# Fitting an antibody to a SnoaL-like domain

A surface of helices and loops, with acidic side chains scattered among small hydrophobic patches, poses an awkward chemical problem. A binder has to replace the water around each polar group it covers while still fitting closely enough to pack. Here that surface belonged to a SnoaL-like domain-containing protein from Hyphomicrobiales, and the binder was an antibody Fv.

Target sequence: MTFATPSPIKPTAHDLTERCRQTAADLVAAFAAQDIETIMSLFADDATYCDVQGAGQRGDEYHGKDAIRAAFLAGFDALGEHTYEAVAVAAEGTTAFASWVLIHGRADDPSAPRFDGADHFEMDENARVVLKKGWLKGLSAVLPEAA

Starting Fv: VH: DVQLQESGPSLVKPSQTLSLTCSVTGDSITDNHWSWIRKFPGNRLEYMGYVLYSGLTNYNPSLKSRISITRDTSKNQYYLDLNSVTTEDTATYYCANYGLDYWGQGTLVTVSA VL: DIVLTQSPATLSVTPGNSVSLSCRASQSVFSRFHWYQQKSHESPRLLIKYASSLASGIPSRFRGRGRGTRFRLSINSVETEDFGMYFCQQDKNGRTTFGGGTKLEIK

Structure prediction before any mutation:
């Protein structure tokens, strides 16, 4: 017998952790589809996005849903044909991490370049993203410096 | 596997609310995202909107304040309400999953005086 | 919104012959492009996803090709069950639109 004696079910930190893990997993899937409306529905109103590009410690930062939406759409156009495959998603409370592979091209093209990436997420009590901070291998290969 | 079935009235008067039900079997509606699509006379298809597994909704801007998509998870159903209909809303209405690979049979709704 | 223009509007064919249907997008959708079949009194059926990938259970006589703004659906050796409407669909940036359809009918 364990300390897990049957008791009334109530909301717990474990339930929030699983919701946050699911939000991160759903975000990777929504980015793979480039579904901007689903992506933005998973963000809090006052969220921050830290891009893989930019000179700052966290890259270029975008604050609020309007700025974040514009940044994501610009990124989709800059990458052109692309998708993502999720590799691993984990959460502890309202902190989540996802690792994934960027496929720069079609998923069914074995010659399409593939690059490892990851995101750090912080979320609120509704499991909505308040911070998305990413890393990407091969950045200069997929997003050459804009003139 | 997953099956979707539309139900509701076949005739609605102008200015009323068109209300439809989609019954889902073979999947839990809380495990997926779900859509409404309509086909007008003349074969024009229009994507109307979707509801996420979380309950959040996203609508075609052309339908903005007129459309509402809701769920009842205990019945495994989701719903379409379209307010203030006109004869231009006469169409066959389909429910479908988000990826549009599972569709209901469709139900014709005529808006007529 | 991205406008999809299908041509021809109607295509008459004798079973056993091959046909090609066209769809043009008003701007590039990359490969965010799909094909559907709809027979009389049936719901739409996904044929091709992502421009060229056959959906589950679709016969290999269907073939999709294209990228960007110009897409084609080919049917090799048309069978009697293939007659009906064909629609193209795109979902770039999650904003789905459909083409006006091509009717494939028996000659």
């Amino acid at each position: 017998m364990t300390f897990a004696t049957p008791s009334p079910i109530k909301p717990t930190a474990h339930d929030l952790t699983e919701r946050c893990r699911q939000t991160a997993a759903d975000l990777v899937a929504a980015f793979a589809a480039q579904d901007i409306e689903t992506i933005m529905s998973l963000f809090a109103d006052d969220a921050t996005y830290c891009d893989v590009q930019g000179a700052g410690q966290r890259g270029d930062e975008y604050h609020g849903k309007d700025a974040i939406r514009a940044a994501f759409l610009a990124g989709f156009d800059a990458l052109g044909e692309h998708t993502y495959e999720a590799v691993a998603v984990a959460a502890e409370g309202t902190t989540a991490f996802a690792s994934w592979v960027l496929i720069h091209g079609r998923a069914d093209d074995p010659s399409a370049p593939r690059f490892d990436g990851a995101d750090h997420f912080e979320m609120d009590e509704n499991a909505r993203v308040v911070l998305k901070k990413g890393w990407l291998k091969g950045l200069s290969a997929v997003l050459p410096e804009a003139a | 596997d997953v099956q979707l079935q539309e139900s509701g009235p076949s005739l609605v008067k102008p200015s009323q609310t068109l209300s439809l039900t989609c019954s889902v079997t073979g999947d839990s509606i809380t495990d997926n995202h779900w859509s409404w699509i309509r086909k007008f006379p003349g074969n024009r298809l229009e994507y109307m909107g979707y509801v996420l597994y979380s309950g959040l909704t996203n609508y075609n801007p052309s339908l903005k304040s007129r459309i509402s998509i809701t769920r009842d998870t205990s019945k495994n159903q989701y719903y379409l309400d379209l307010n203030s209909v006109t004869t231009e809303d006469t169409a066959t209405y389909y429910c479908a999953n988000y990826g549009l690979d599972y569709w209901g049979q469709g139900t014709l709704v005529t808006v007529s005086a | 919104d991205i406008v999809l223009t299908q041509s021809p509007a109607t295509l008459s064919v004798t079973p056993g012959n091959s046909v090609s249907l066209s769809c043009r997008a008003s701007q590039s959708v990359f490969s965010r492009f799909h094909w559907y079949q709809q027979k009389s009194h049936e719901s739409p059926r996904l044929l091709i996803k992502y421009a060229s990938s056959l959906a589950s259970g679709i016969p290999s006589r269907f073939r999709g090709r294209g990228r960007g703004t110009r897409f084609r659906l080919s049917i090799n050796s048309v069978e009697t069950e293939d007659f009906g409407m064909y629609f193209c669909q795109q979902d770039k940036n999650g904003r789905t639109t459909f083409g006006g359809g091509t009717k494939l009918e028996i000659k």

Every structure and binding verdict here came from computed models of the interface, not from measurement. Each mutant was compared with the parent, the best design up to that point. Numbering runs sequentially along each chain, and residues not marked heavy or light belong to the target.

## Light R32I, S53R and G94D

Light Arg32 hydrogen-bonded to Gln34 and the Ala32 backbone and packed on Ala33. Light Ser53 bonded to Asp108, and light Gly94 paired backbones with Gln34.

Replacing all three was expected to reduce affinity. The mutant had no reliable pose. Isoleucine cannot make arginine's side-chain hydrogen bonds, but any of the mutations could have been responsible.

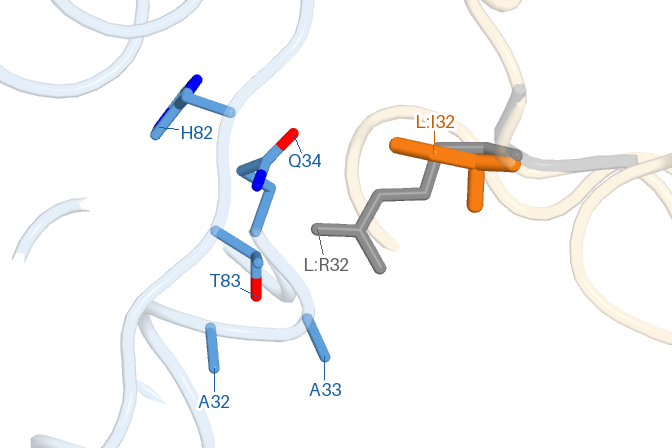
Light R32I overlaid on the parent's pose near Ala32, Ala33 and Gln34, with the old side chain gray, the new one orange and target residues blue. Each close-up shows one of several predicted models, with close polar atoms joined by dashes; the discussion ignores those that don't recur across predictions.

## Light F30R and R32F

This pair exchanged ring and charge within CDR-L1, where light Phe30 rested on Gly80 and light Arg32 held the Ala32–Gln34 stretch.

Predicted affinity fell, and no convincing complex emerged. The loop kept its composition, which suggests that the placement of ring and hydrogen-bond donor mattered.

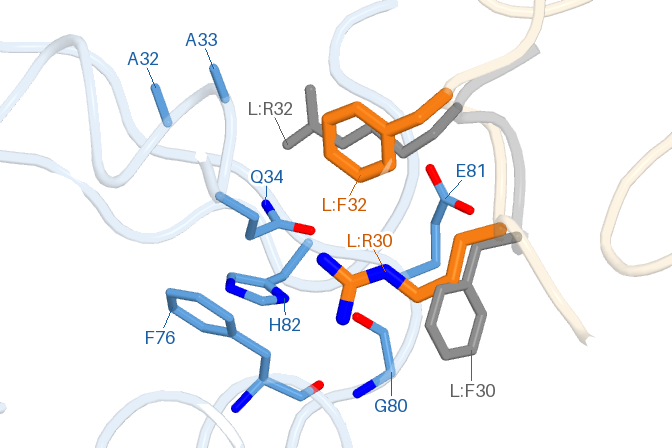
Light R32F and F30R overlaid on the parent's pose near Ala33, Gln34 and Gly80.

## Heavy L56M and Y98H, light G94H

Heavy Leu56 grazed Ser41 and Arg128, heavy Tyr98 hydrogen-bonded to Asp35, and light Gly94 met the Gln34 backbone.

The combination was expected to reduce affinity, and its placement was uncertain. A histidine may have crowded the close backbone approach that glycine allowed, or failed to reach Asp35 in place of tyrosine.

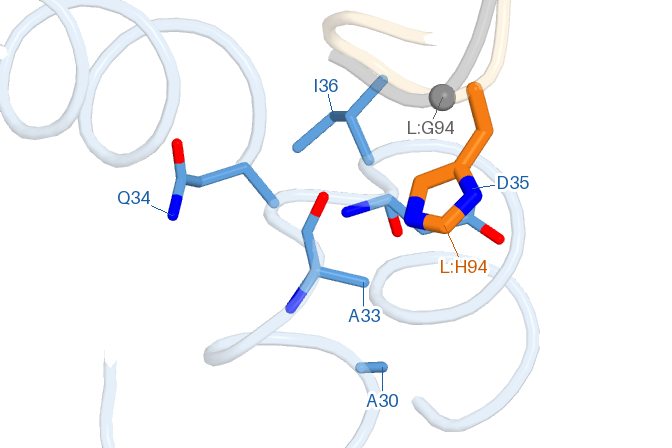
Light G94H overlaid on the parent's pose near Ala33, Gln34 and Asp35.

## Heavy N58Y and light S31H

Heavy Asn58 lay against Glu37, while light Ser31 bonded to Glu81 through both backbone and hydroxyl.

Lower affinity was predicted for this mutant. It could not be placed with confidence, perhaps because two small polar side chains had become rings needing more room.

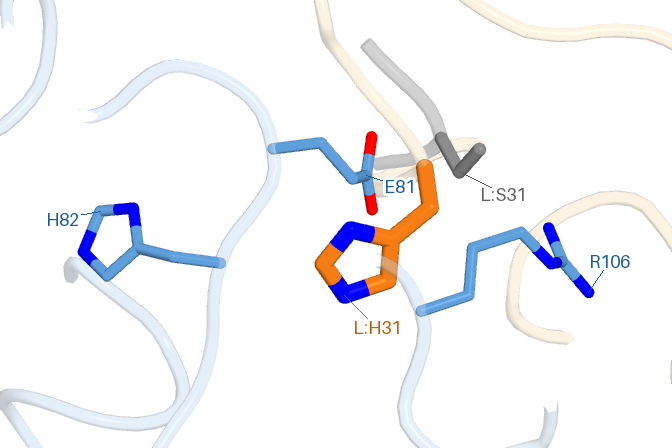
Light S31H overlaid on the parent's pose near Glu81 and Arg106.

## Heavy Y50R and light S53V

Heavy Tyr50 hydrogen-bonded to Asp35 and Thr38, and light Ser53 to Asp108.

These mutations were expected to reduce affinity and left the pose unresolved. Both removed a hydroxyl. Valine offers no substitute, and arginine, though attractive to aspartate, may not have reproduced the tyrosine's geometry.

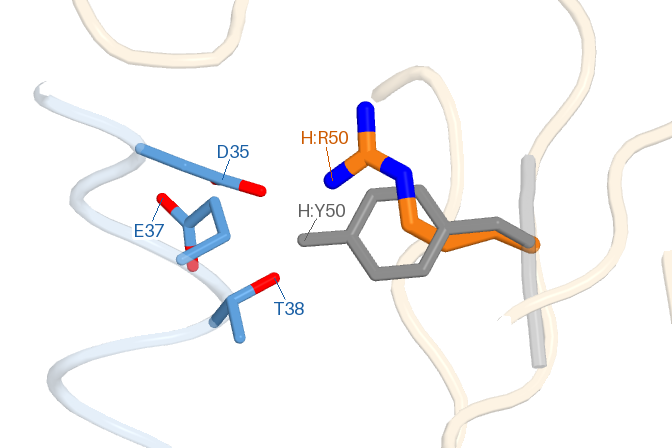
Heavy Y50R overlaid on the parent's pose near Asp35, Glu37 and Thr38.

## Light F30W and S52D

Light Phe30 packed only on Gly80, and light Ser52 hydrogen-bonded to Arg106.

Together the mutations were expected to enhance affinity greatly, and this mutant became the parent. Light Trp30 spread across Gln34, Gly80 and Glu81, while light Asp52 formed a salt bridge with Arg106 despite the nearby negative charge of Asp108. Light Ser31 gained packing on Arg106 and light Arg32 a bond to the His82 backbone, although heavy Tyr53 lost its bond to Asp26 and heavy Asn58 left Glu37.

A glycine leaves the backbone exposed for a broad ring to lie on, and a carboxylate complements arginine. Either or both could explain the gain.

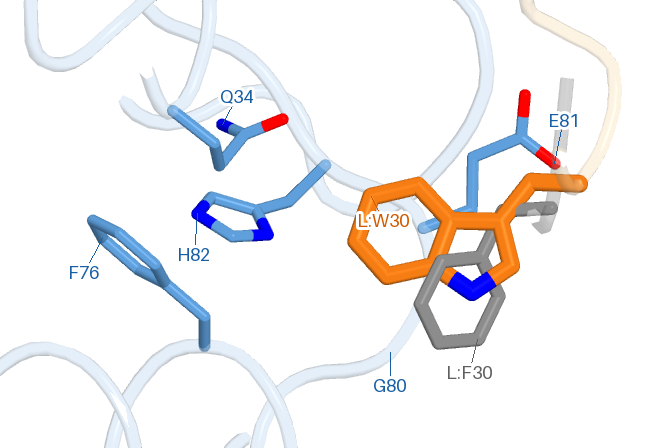
Light F30W near Gln34, Gly80 and Glu81.

## Heavy Y98F and light S31R

Heavy Tyr98 now only brushed Ala33 and Asp35, whereas light Ser31 bonded to Glu81 and packed on Arg106.

A large loss of affinity was predicted, with no dependable pose. Arginine might have paired with Glu81, but it would also have brought bulk and positive charge beside Arg106. The missing tyrosine hydroxyl could have contributed too.

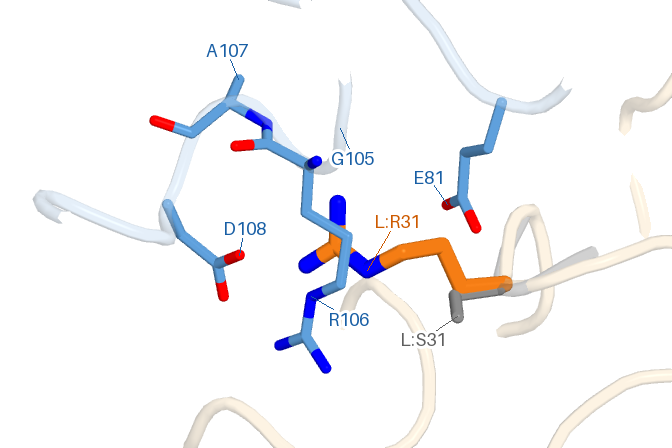
Light S31R overlaid on the parent's pose near Glu81, Arg106 and Asp108.

## Heavy L56R and light S31K

Heavy Leu56 packed on Leu42 and Arg128, and light Ser31 sat between Glu81 and Arg106.

The mutant was expected to reduce affinity sharply. Its binding mode was unsettled, but each mutation put a long cation where the parent touched a target arginine, so repulsion or crowding was plausible.

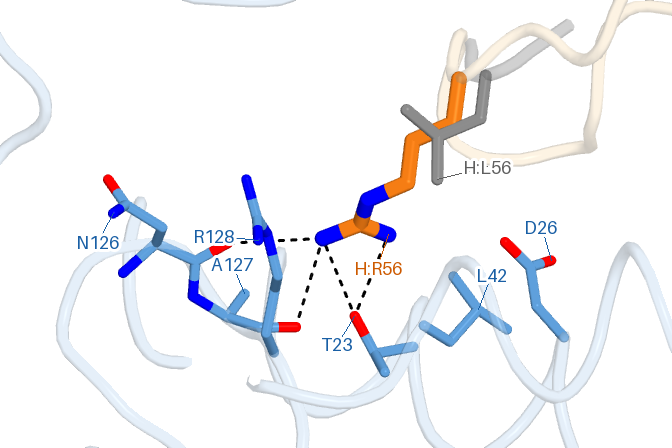
Heavy L56R near Leu42 and Arg128.

## Heavy N58Y and light W30N

In this parent, heavy Asn58 hydrogen-bonded to Thr38, and light Trp30 covered Gln34, Gly80 and Glu81.

Predicted affinity dropped steeply, and the models gave no trustworthy complex. Asparagine offers little of the indole's flat surface, and the larger tyrosine may have disrupted the bond to Thr38.

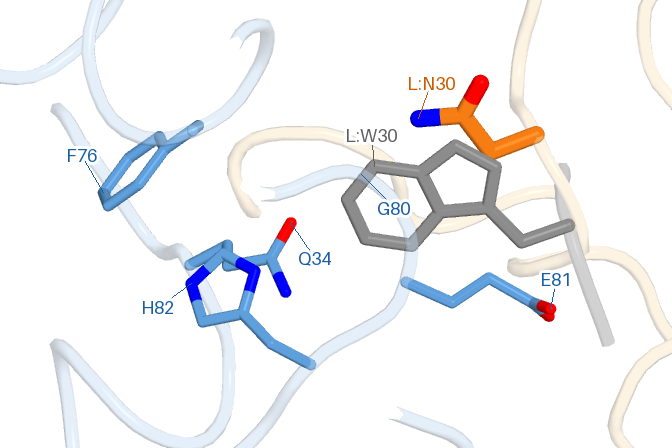
Light W30N near Gln34, Gly80 and Glu81.

## Heavy L56E and light W30K

Two hydrophobic residues became charged: heavy Leu56, against Leu42 and Arg128, and light Trp30, over Gln34, Gly80 and Glu81.

This was expected to reduce affinity severely. No credible pose resulted, although each new charge had an opposite charge nearby. Packing probably counted for more at one or both positions than a possible ion pair.

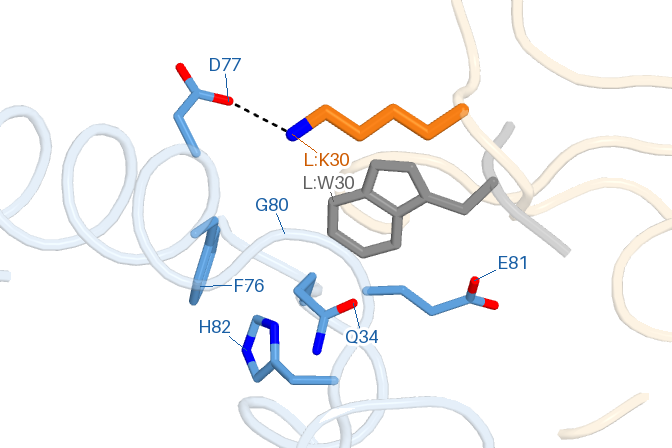
Light W30K near Gln34, Gly80 and Glu81.

## Heavy Y50N and light R32F

Heavy Tyr50 bonded to Asp35 and Thr38. Light Arg32 bonded to Gln34 and the backbones of Ala32 and His82, besides packing on Ala33.

Much lower affinity was predicted, without a well-defined pose. Asparagine was probably too short to stand in for tyrosine, and phenylalanine had no donors to tie the two target segments together.

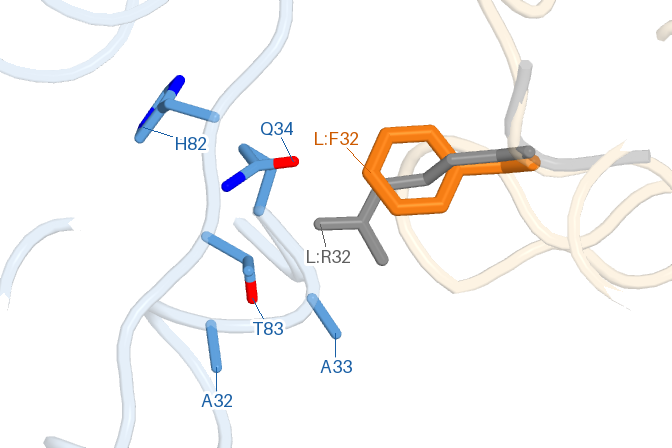
Light R32F overlaid on the parent's pose near Ala32, Gln34 and His82.

## Heavy S54K and light Y50Q

Heavy Ser54 held Asp26 through backbone and hydroxyl. Light Tyr50 packed on Asp108 and bonded through its backbone to Arg106.

The pair was expected to enhance affinity and was carried forward. Heavy Lys54 made a salt bridge with Asp26, and light Gln50 kept the backbone bond. The pose shifted: heavy Tyr53 gained bonds to Gln22 and Asp26, and heavy Asn58 packed on Glu37, while CDR-L1 gave up some packing on Ala33, Gln34 and Arg106. The benefit may have come from the ion pair or from the reseating as a whole.

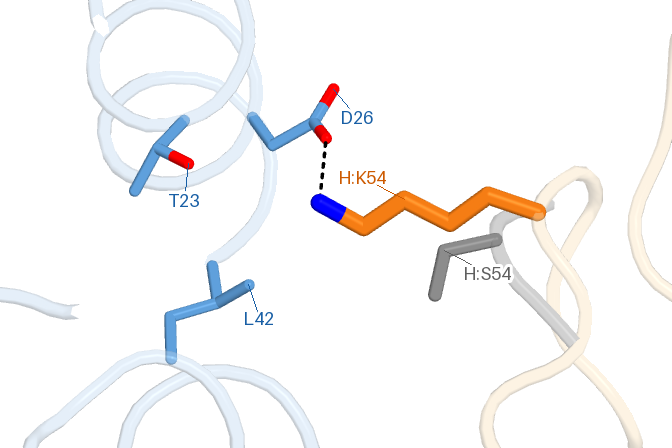
Heavy S54K near Thr23, Asp26 and Leu42, with the old binder overlaid on the new pose.

## Light Q50Y and N93G

Light Gln50, bonded through its backbone to Arg106, reverted to tyrosine, and light Asn93, which packed on Leu73, became glycine.

These changes were expected to reduce affinity substantially. Light Tyr50 added packing on Arg106 and Asp108, and light Gly93 paired backbones with Ala33. However, the pose moved, heavy Tyr53 lost both hydrogen bonds, heavy Leu52 left Thr38 for Asp26, and heavy Lys54 approached the like charge of Arg21. Local light-chain gains apparently came at the heavy chain's expense.

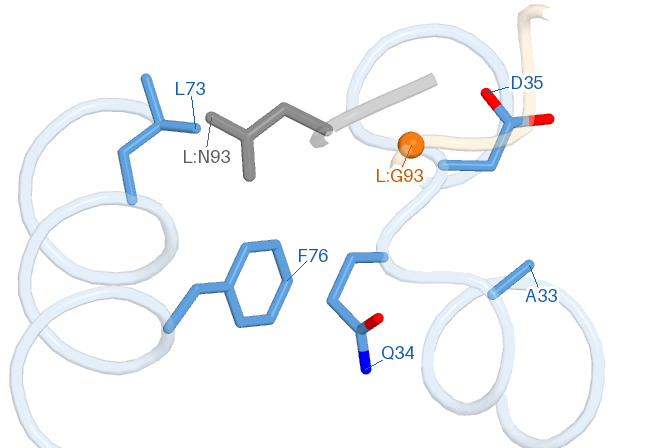
Light N93G near Ala33, Gln34 and Leu73.

## Heavy T57A, light Q50Y and N93G

Heavy Thr57 had no lasting target contact. It was mutated along with light Gln50 and light Asn93, which touched Arg106 and Leu73 respectively.

Predicted affinity again lay far below the parent's. Heavy Ala57 made no steady contact either, light Tyr50 only skimmed Arg106, and light Gly93 sat loosely by Gln34, Asp35 and Ile36. Light Arg32 also lost contacts with Ala33 and Gln34. The shared light-chain pair was the likely cause, and the alanine did not rescue it.

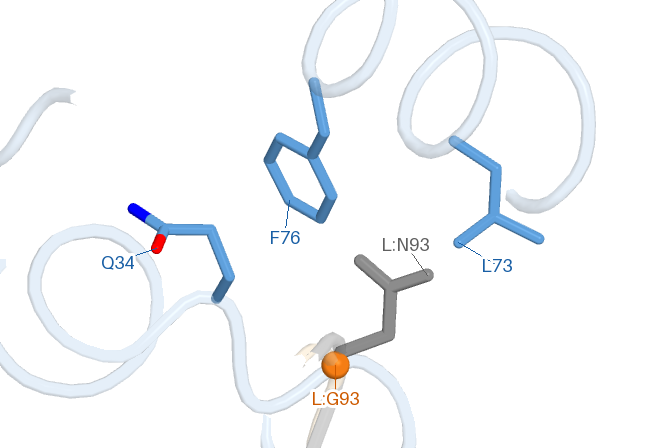
Light N93G near Gln34, Leu73 and Phe76.

## Heavy H33L, K54S and L56V

Heavy His33 had no steady partner, heavy Lys54 formed its salt bridge with Asp26, and heavy Leu56 by now only grazed Ser41 and Leu42.

Enhanced affinity was predicted, making this mutant the parent. Heavy Leu33 lightly touched Ala29, heavy Val56 packed on Leu42, and the restored heavy Ser54 bonded to Asp26 and packed on Gln22. In the shifted pose, heavy Leu52 met Asp26, and heavy Tyr53 traded its side-chain bonds for packing on Ala25 and a backbone bond to Asp26.

Smaller side chains may have let CDR-H2 settle closer to the helix. The lysine's salt bridge was evidently dispensable in this combination.

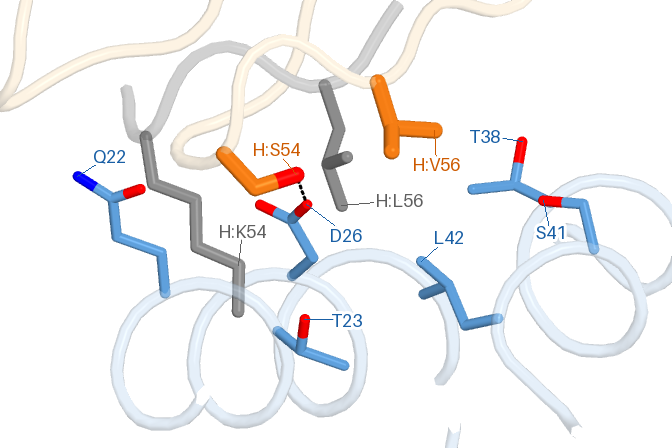
Heavy K54S and L56V near Gln22, Asp26 and Leu42, with the old binder overlaid on the new pose.

## Heavy S54H and N58Y

Heavy Ser54 engaged Gln22 and Asp26, and heavy Asn58 now bonded to both Asp35 and Thr38.

Introducing the two rings was expected to reduce affinity markedly. Heavy His54 packed on Arg19 and heavy Tyr58 on Glu37, with none of the former hydrogen bonds. Heavy Leu52 and Tyr53 lost contacts with Asp26 as well. New contacts elsewhere, including a bond from heavy Tyr98 to Asp35, apparently could not offset the loosened hold on the helix.

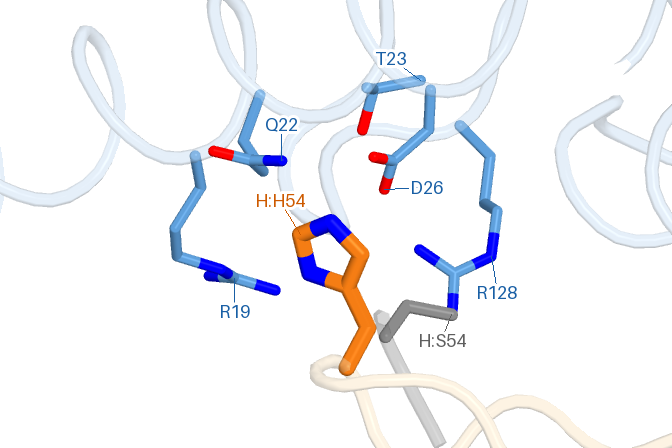
Heavy S54H near Arg19, Gln22 and Asp26, with the old binder overlaid on the new pose.

## Heavy Y53R, light N93D and R95Y

Heavy Tyr53 packed on Ala25 and Asp26, with a backbone bond to the latter. Light Asn93 paired backbones with Ala33, and light Arg95 had no stable contact.

The prediction was a large reduction in affinity. Yet heavy Arg53 kept the backbone bond and gained a salt bridge with Asp26, packing on Gln22 in place of Ala25. Light Asp93 kept its bond, and light Tyr95 found no steady partner. These contacts did not explain the loss.

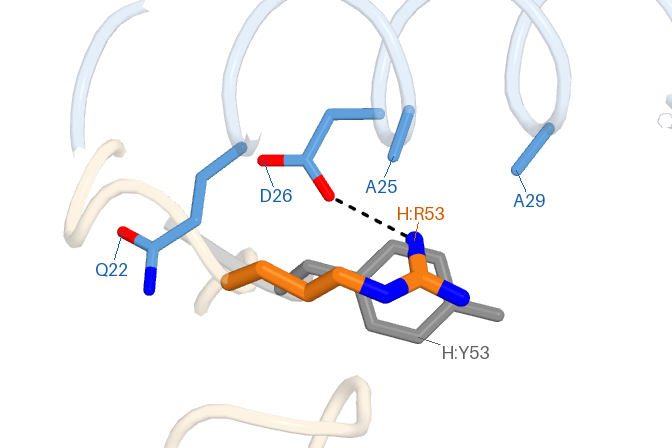
Heavy Y53R near Gln22, Ala25 and Asp26.

## What the target asked of a binder

The best design carried heavy H33L and L56V with light F30W, Y50Q and S52D. Its interface was confidently modelled, and its predicted affinity was far higher than that of the starting Fv.

Final Fv: VH: DVQLQESGPSLVKPSQTLSLTCSVTGDSITDNLWSWIRKFPGNRLEYMGYVLYSGVTNYNPSLKSRISITRDTSKNQYYLDLNSVTTEDTATYYCANYGLDYWGQGTLVTVSA VL: DIVLTQSPATLSVTPGNSVSLSCRASQSVWSRFHWYQQKSHESPRLLIKQADSLASGIPSRFRGRGRGTRFRLSINSVETEDFGMYFCQQDKNGRTTFGGGTKLEIK

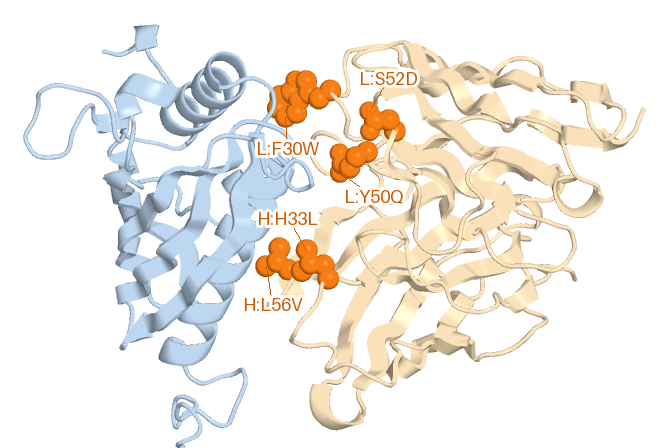
The final complex, with the target pale blue, the binder pale orange and side chains differing from the start as orange spheres.

Because mutations always came in groups, preferences at single positions remained inferences. On the light chain, the predictions favored a broad aromatic at 30 over Gly80, a small serine at 31 between Glu81 and Arg106, and arginine at 32 linking Ala32 and Gln34 to His82. Arg106 was held by light Asp52, Ser53 and the Gln50 backbone. Light Ser53 also bonded to Asp108, framework light Arg67 paired with Glu81, and light Asn93 met the Ala33 backbone.

On the heavy chain, they favored neutral hydrogen-bond donors: heavy Tyr50 and Asn58 for Asp35, and heavy Ser54 for Asp26, though lysine also served there. Heavy Leu52 and Tyr53 packed along the helices, and a compact hydrophobe at heavy 56 covered Leu42.

They disfavored combinations that enlarged light 31, light 94 or heavy 58, removed the ring at light 30 or heavy 50, replaced light Arg32, or put a charge at heavy 56. Despite the site's acidity, added positive charge was seldom rewarded, and the models appeared to prefer close packing with well-placed hydrogen bonds.